Student: The starting design is an antibody Fv against the BON domain protein of Collimonas fungivorans. How does it sit?

Target: MAGNPPSAAVSTAVDDSIITAKVKAGLLHSGDLKNLDLQVQTQNHEVTLSGFADNRAQVDTSIVVAKAVDRVTSVVNHIVIKK

Starting Fv: VH: EVQLVQSGAEVKKPGASVKVSCKASGYLFFLSNTYWVRQAPGQGLEWIGEIDIFLRVTNFNEKFKSRATLTVDTSTSTAYLELSSLRSEDTAVYYCAREYAMAYWGQGTLVTVSS VL: DIQMTQSPSSLSASVGDRVTITCKASQNIDKWLAWFQQKPGKAPKGLIYSATKLQSGVPSRFSGSGSGTDFTLTISSLQPEDFATYYCQQTDSSNVTFGQGTKVEIK

Modelled complex:
């Protein structure tokens, strides 16, 4: 850590943590989404969204929020729409 | 969907300052970075710096670090570049860009520095 | 600073040709490379990000390849609207840098 600049490989773990925080913040600021129990996991700049939504519009909005975050390269949708 | 509208052209004298605005429309302003790039006449693209609103972090090209200031006004979804101590070689089109890999660009602002 | 060197600096090609532009980084930048198209008098437009991923709305004749230090932009069948200058860009370091540009002229 000390004395060496971060490499691309070391930066991936830091990026993933920041991405997760930003996606979670975006979901909380979206009134449609803030009451949903959504989970956010980021690995190698890929965001996986899971949990439950009431309708397709909420799913689509969640994906839009995740894609707006810098350095996100893909979003995987595992959100289940409740009956 | 994201549209970036920049302020109009400016003519300045050497030694003055200029402040270019970049108003974003569309999505949540705080989630993405704003990047600033310039292009002198007939030249390539030169990165000036970027601001991460969420982290409150600014990164600059060392060339501009002492003269450039990047700010945001979240209430108006507007980012600003201020460049001081202008010289004739600062004549360029100044662009803002947003989202990862500079996916969306403003229309550009021509700043002309002449005596 | 990471230097980005494009080759060639300019080229002339006919409609329908396959065009290849290369970009070389002075150090390993993994996949953190983007390609831009700029037409005269216009702002740049993003084409490719993360070395290989196509931006939304970009025609499929554009593709990117490479990782590490050597990257390629390919236009599989050149169209009249592809007359432009193309730039590569690295975002691996906190100091973003662009290649010097490649001007593509259509005969």
């Amino acid at each position: 850590m000390a004395g060496n600049p971060p490499s691309a490989a070391v930066s991936t773990a830091v990026d993933d943590s920041i991405i997760t925080a930003k996606v979670k913040a975006g979901l909380l600021h979206s009134g449609d989404l803030k009451n949903l129990d959504l989970q956010v996991q980021t690995q190698n700049h890929e965001v996986t969204l899971s949990g439950f939504a009431d309708n397709r519009a909420q799913v689509d909005t969640s994906i839009v929020v995740a894609k707006a975050v810098d350095r996100v390269t893909s979003v995987v949708n595992h959100i289940v729409i409740k009956k | 969907e994201v549209q970036l509208v920049q302020s109009g052209a400016e003519v300045k004298k050497p030694g003055a300052s200029v402040k270019v605005s970049c108003k974003a429309s569309g999505y949540l302003f705080f989630l993405s970075n704003t990047y600033w790039v310039r292009q002198a006449p007939g030249q390539g693209l030169e990165w000036i710096g970027e601001i991460d609103i969420f982290l409150r972090v600014t990164n600059f090209n060392e060339k501009f670090k002492s003269r450039a200031t990047l700010t945001v006004d979240t209430s108006t979804s507007t980012a600003y570049l201020e460049l001081s101590s202008l010289r004739s070689e600062d004549t360029a089109v100044y662009y803002c860009a947003r989202e990862y890999a500079m996916a969306y660009w403003g229309q550009g602002t021509l700043v002309t520095v002449s005596s | 600073d990471i230097q980005m060197t494009q080759s060639p600096s300019s080229l002339s090609a006919s409609v329908g040709d396959r065009v290849t532009i290369t970009c070389k980084a002075s150090q390993n930048i993994d996949k953190w490379l983007a390609w831009f198209q700029q037409k005269p008098g216009k702002a740049p437009k993003g084409l490719i990000y993360s070395a290989t991923k196509l931006q939304s709305g970009v025609p499929s004749r554009f593709s990117g390849s490479g990782s590490g230090t050597d990257f390629t932009l390919t236009i599989s069948s050149l169209q009249p609207e592809d007359f432009a200058t193309y730039y590569c860009q690295q975002t691996d370091s906190s100091n973003v840098t662009f290649g010097q540009g490649t001007k593509v002229e259509i005969k």

Tutor: The structures, like every gain, loss or tie described here, are computed rather than measured. Numbering is sequential along each chain, not by an antibody scheme.

Heavy-chain Phe30, Leu31, Phe54 and Leu55 cover a target helix from Ile18 to His29, where heavy-chain Asp52 forms a salt bridge with target Lys22. Heavy-chain Asn33, Tyr35 and Tyr100 gather around Asp70 in a target loop. The light chain reaches target His45, Arg71 and Thr73. This is the initial baseline.

Student: Heavy-chain Phe54, in CDR-H2, rests on target Ala21, Lys22 and Ala25. What does F54K do?

Tutor: It is predicted to weaken binding greatly, so the baseline stays. The candidate cannot be placed reliably on the target. Presumably lysine covers the alanines poorly and repels Lys22.

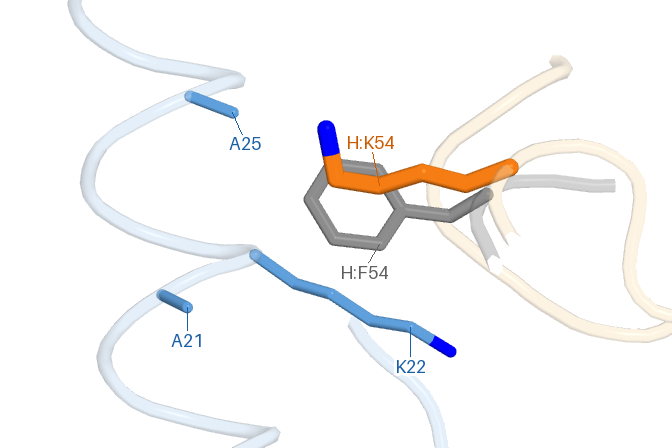
Heavy-chain F54K beside target Ala21, Lys22 and Ala25, with the old side chain gray, the new one orange and target residues blue. Only one of the repeated predictions is pictured each time, with dashes for its possible hydrogen bonds; some don't hold up in repeat predictions, and the text doesn't count them.

Student: And heavy-chain S32A, in CDR-H1, where serine just grazes target Ala68?

Tutor: The predicted effect is positive, and this becomes the baseline. Alanine also only grazes Ala68, while light-chain Tyr49 gains packing and a backbone hydrogen bond at target Thr73. The local contacts don't explain the gain.

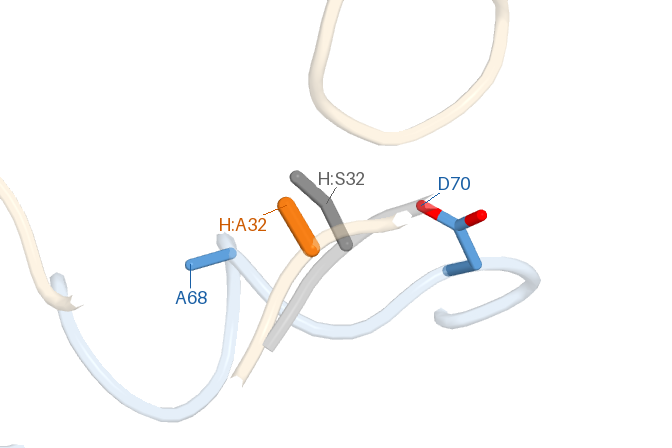
Heavy-chain S32A with target Ala68 and Asp70.

Student: What if heavy-chain F54Q replaces the ring over target Ala21, Lys22 and Ala25 with a neutral amide?

Tutor: That is expected to reduce affinity, so phenylalanine stays. Glutamine keeps Lys22 but loses both alanines, and heavy-chain Leu28 and Leu31 lose helix contacts. This patch seems to need broad nonpolar cover.

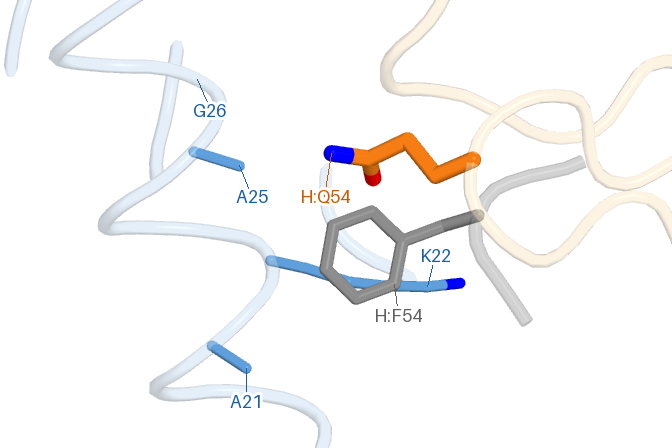
Heavy-chain F54Q with target Ala21, Lys22, Ala25 and Gly26.

Student: How about heavy-chain E99H + light-chain S50L? Glu99, in CDR-H3, lies against target Ala68, and Ser50, in CDR-L2, brushes target Thr73.

Tutor: The pair is superior by the score and carries forward. His99 keeps Ala68 and hydrogen-bonds to the backbone of target Lys67 and Val69. Leu50 settles against Thr73, which light-chain Tyr49 releases. Heavy-chain Leu31 and Asn33 add hydrogen bonds from their backbones to target Asp70. The extra bonding may help, but this candidate cannot credit either substitution alone.

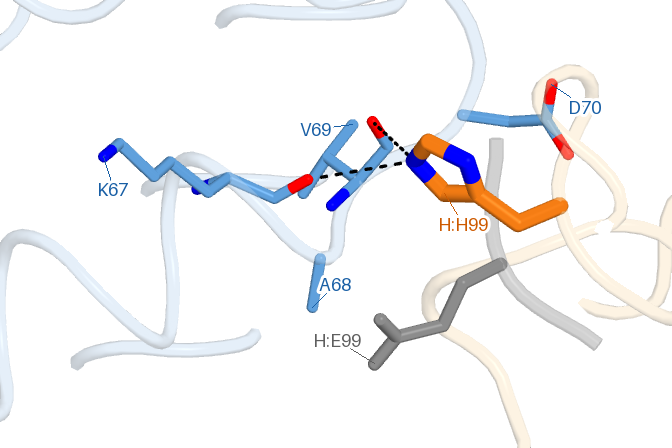
Heavy-chain E99H with target Lys67, Ala68, Val69 and Asp70.

Student: So heavy-chain His99 touches target Ala68 and bonds to the backbone on either side. What happens with H99F?

Tutor: It is predicted to strengthen binding and becomes the baseline. Phe99 loses those bonds and merely skims target Asp70, whose bond to heavy-chain Tyr35 also goes. However, heavy-chain Arg98 now hydrogen-bonds to target Ala68's backbone, heavy-chain Met102 packs against Ala68, and heavy-chain Tyr100 bonds to target Arg71. The ring may shape CDR-H3 so that its neighbours engage.

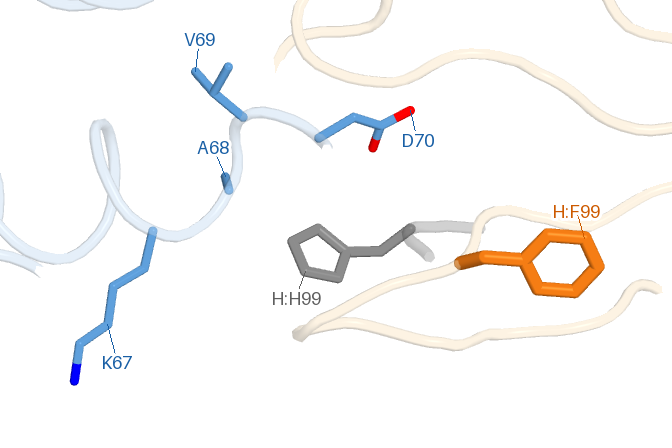
Heavy-chain H99F with target Lys67, Ala68, Val69 and Asp70.

Student: In this baseline, heavy-chain Leu31 of CDR-H1 leans on target Lys22. What about L31V?

Tutor: The predicted effect is neutral, and leucine stays. Valine instead meets target Ala68 and Val69, with a backbone-to-backbone hydrogen bond to Asp70. It apparently trades one set of contacts for another of similar worth.

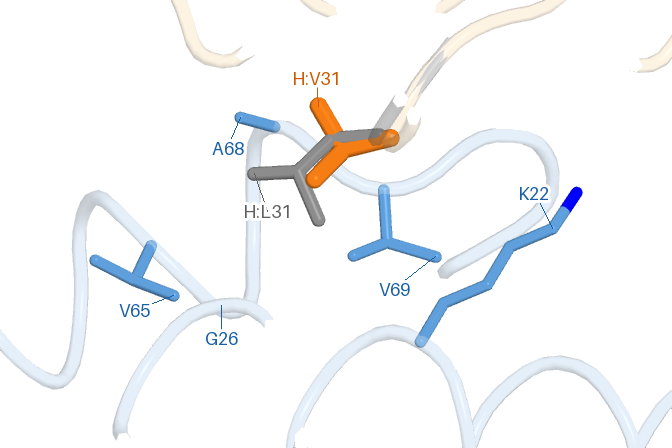
Heavy-chain L31V with target Lys22, Gly26, Val65, Ala68 and Val69.

Student: Light-chain Leu50 sits against target Thr73. What does L50S, restoring serine, do?

Tutor: It is expected to enhance affinity, and the baseline adopts it. Serine still contacts Thr73. Heavy-chain Asn33 and Tyr35 regain their packing and hydrogen bond, respectively, at target Asp70, though light-chain Lys53 loses a bond to Thr73's backbone. Leucine's bulk seems unnecessary, which suggests that His99 drove the earlier paired gain, although the background now differs.

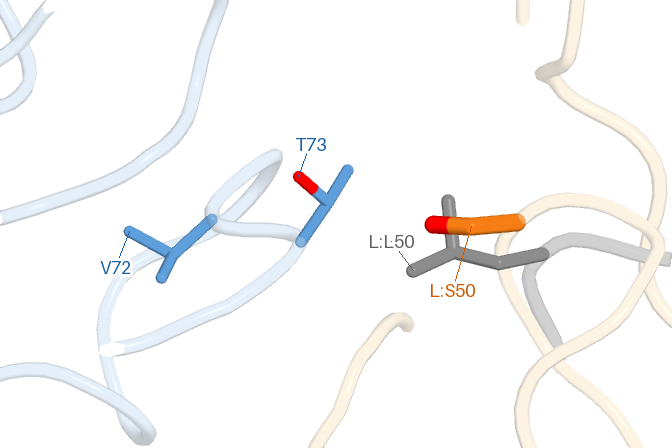
Light-chain L50S with target Val72 and Thr73.

Student: And light-chain K31R? That CDR-L1 lysine hydrogen-bonds to target His45 and touches both it and Thr73.

Tutor: The candidate is about level by the score, so lysine remains. Arginine bonds instead to target Asn44, including its backbone, probably an even exchange of polar partners.

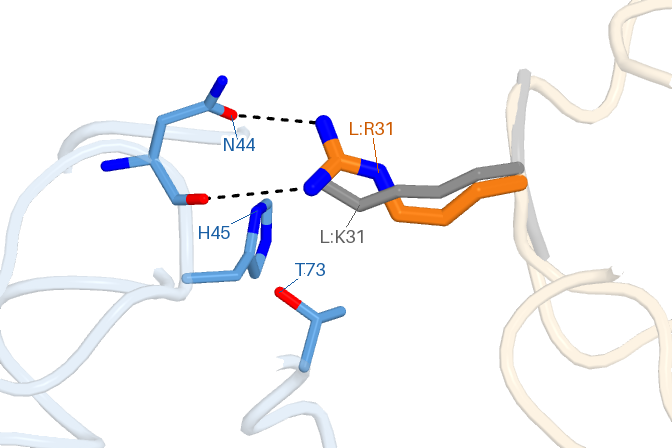
Light-chain K31R with target Asn44, His45 and Thr73.

Student: Heavy-chain Leu55, in CDR-H2, covers target Ile18. How does L55I compare?

Tutor: Predicted binding is essentially unchanged, and the baseline holds. Isoleucine covers Ile18 too, so this hydrophobic contact seems to tolerate either branching pattern.

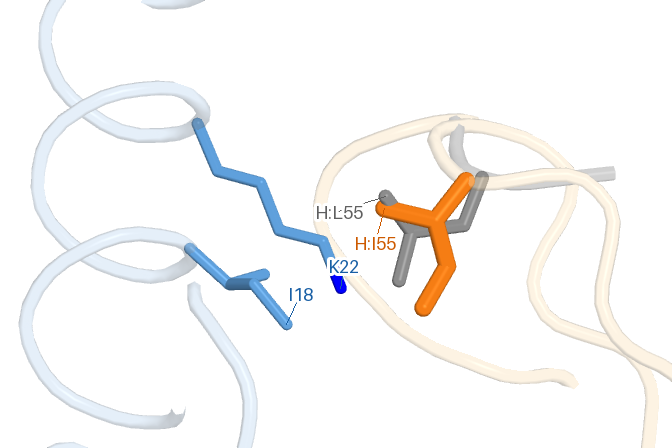
Heavy-chain L55I with target Ile18 and Lys22.

Student: Light-chain Tyr49, a framework residue, now rests on target Thr73. What follows from Y49F?

Tutor: Little change in affinity is expected, and tyrosine is kept. Phenylalanine makes the same contact, suggesting the hydroxyl is dispensable.

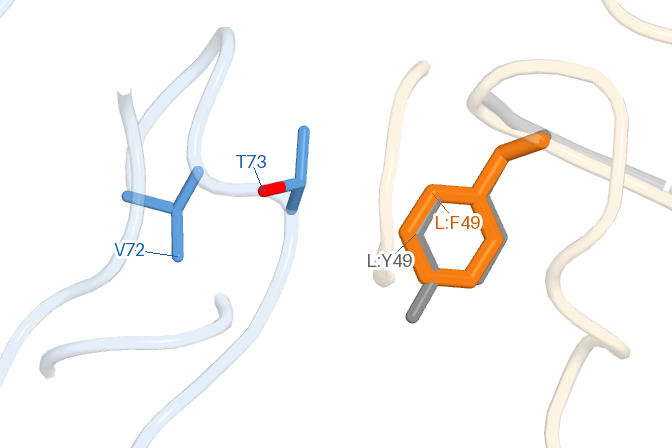
Light-chain Y49F with target Val72 and Thr73.

Student: And light-chain Y49Q, at that same contact with Thr73?

Tutor: Here the predicted effect is negative, so it is dropped. Glutamine finds no lasting contact with the target, and heavy-chain CDR-H1 contacts rearrange. Taken with Y49F, this points to the ring as the useful part.

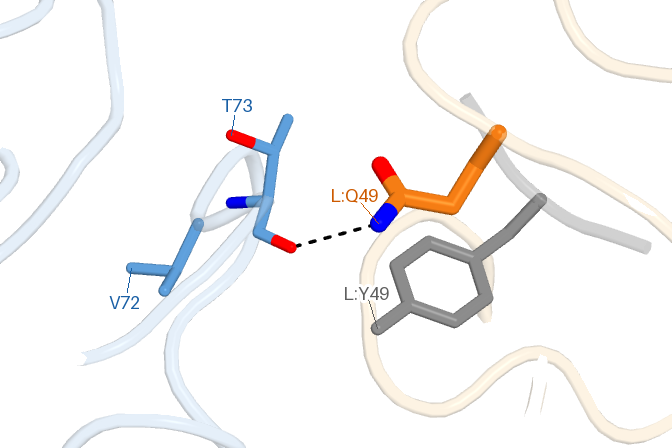
Light-chain Y49Q with target Val72 and Thr73.

Student: What about heavy-chain F54Y + Y100N? Phe54 covers target Ala21, Lys22 and Ala25, while Tyr100, in CDR-H3, lies on target Asp70 and Arg71 and hydrogen-bonds to the latter.

Tutor: This candidate is inferior by the score and is set aside. Tyr54 keeps the helix contacts. Asn100 bonds to Arg71's backbone but loses the packing, and light-chain Lys31 leaves target His45. Losing the Tyr100 ring is a plausible cause, but a cost from Tyr54's hydroxyl cannot be excluded.

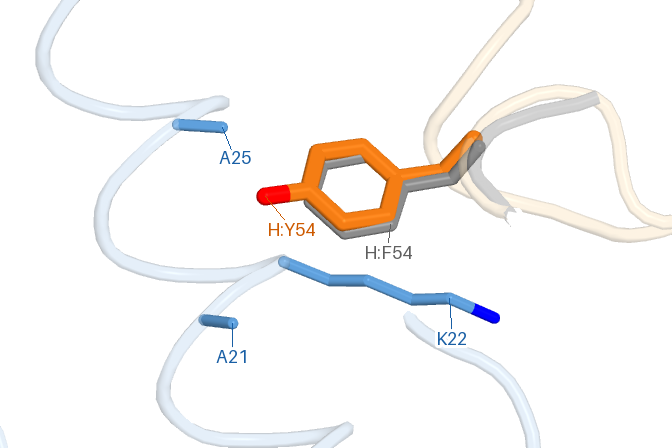
Heavy-chain F54Y with target Ala21, Lys22 and Ala25.

Student: Heavy-chain Tyr35, in CDR-H1, hydrogen-bonds to target Asp70. What does Y35K give?

Tutor: A neutral predicted effect, so tyrosine stays. Lysine forms a salt bridge with Asp70, but heavy-chain Glu50 now lies near that same negative charge. Their repulsion, or the cost of stripping water from lysine, may cancel the benefit.

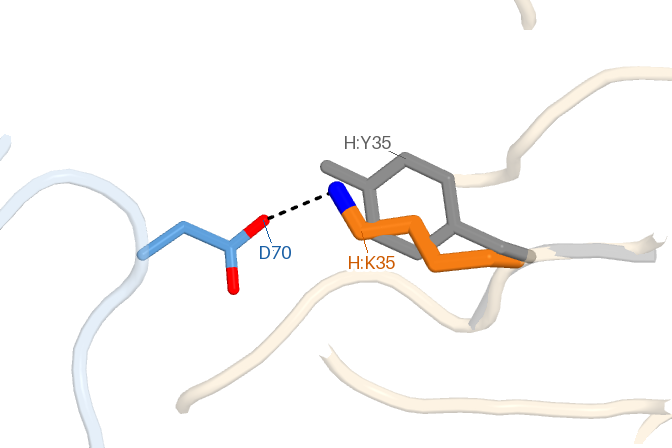
Heavy-chain Y35K with target Asp70.

Student: Heavy-chain Ala101, in CDR-H3, hardly reaches target Lys67 and Val72. How does A101P fare?

Tutor: It is expected to reduce affinity sharply and is not kept. Proline's own contacts are just as faint, but heavy-chain Leu28 and Phe30 lose helix contacts, and heavy-chain Glu50 approaches target Asp70. Proline restricts the backbone and lacks an amide hydrogen, so it may distort the loop and shift the fit.

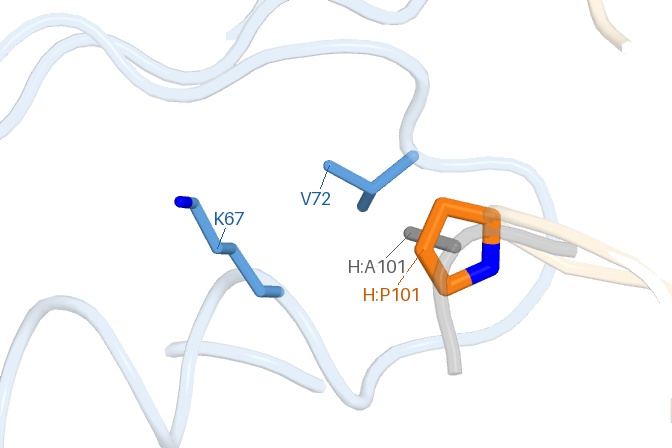
Heavy-chain A101P with target Lys67 and Val72.

Student: And heavy-chain A101Y, starting from that same light touch on Lys67 and Val72?

Tutor: It roughly ties by the score, leaving alanine in place. Tyrosine spreads over target Lys67, Val72, Thr73 and Ser74 without a net predicted gain. There is evidently room, so proline's problem is probably backbone geometry rather than size.

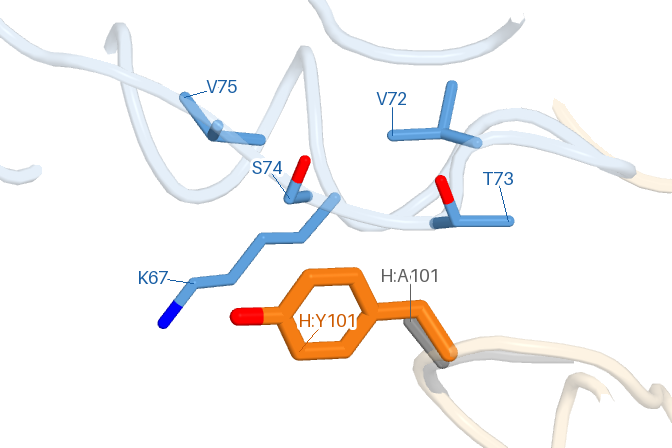
Heavy-chain A101Y with target Lys67, Val72, Thr73 and Ser74.

Student: Which design is best overall?

Tutor: The one with heavy-chain S32A + E99F, light-chain position 50 having returned to serine. It is far superior to the start by the score, and its interface is confidently predicted.

Final Fv: VH: EVQLVQSGAEVKKPGASVKVSCKASGYLFFLANTYWVRQAPGQGLEWIGEIDIFLRVTNFNEKFKSRATLTVDTSTSTAYLELSSLRSEDTAVYYCARFYAMAYWGQGTLVTVSS VL: DIQMTQSPSSLSASVGDRVTITCKASQNIDKWLAWFQQKPGKAPKGLIYSATKLQSGVPSRFSGSGSGTDFTLTISSLQPEDFATYYCQQTDSSNVTFGQGTKVEIK

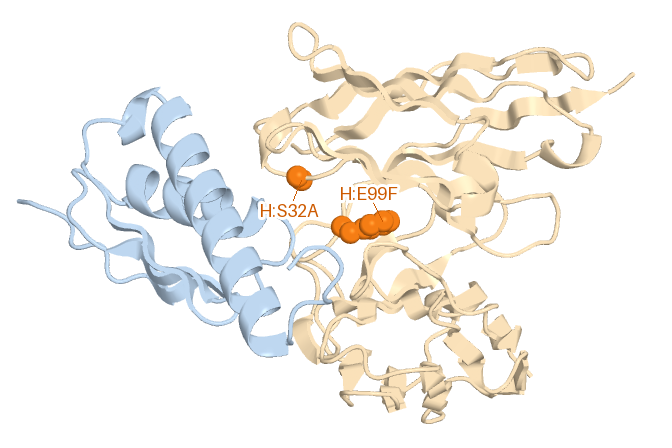
The final complex, with the target pale blue, the binder pale orange and the side chains from heavy-chain S32A + E99F as orange spheres.

Student: What does this target want from a binder?

Tutor: On the target helix, the predictions favor nonpolar cover: heavy-chain Phe54 over Ala21 and Ala25, and leucine or isoleucine at heavy-chain 55 over Ile18. Heavy-chain Asp52 pairs with target Lys22, though no substitution tests it.

Along the target loop, they favor a hydrogen-bond donor at heavy-chain 35 for Asp70, probably a ring at heavy-chain 100 against Asp70 and Arg71, and an aromatic at light-chain 49 with a small serine at 50 beside Thr73. Heavy-chain Ala32 and Phe99 appear to help indirectly.

They disfavor lysine or glutamine at heavy-chain 54, glutamine at light-chain 49 and proline at heavy-chain 101. Extra contacts or a new salt bridge alone need not improve predicted binding.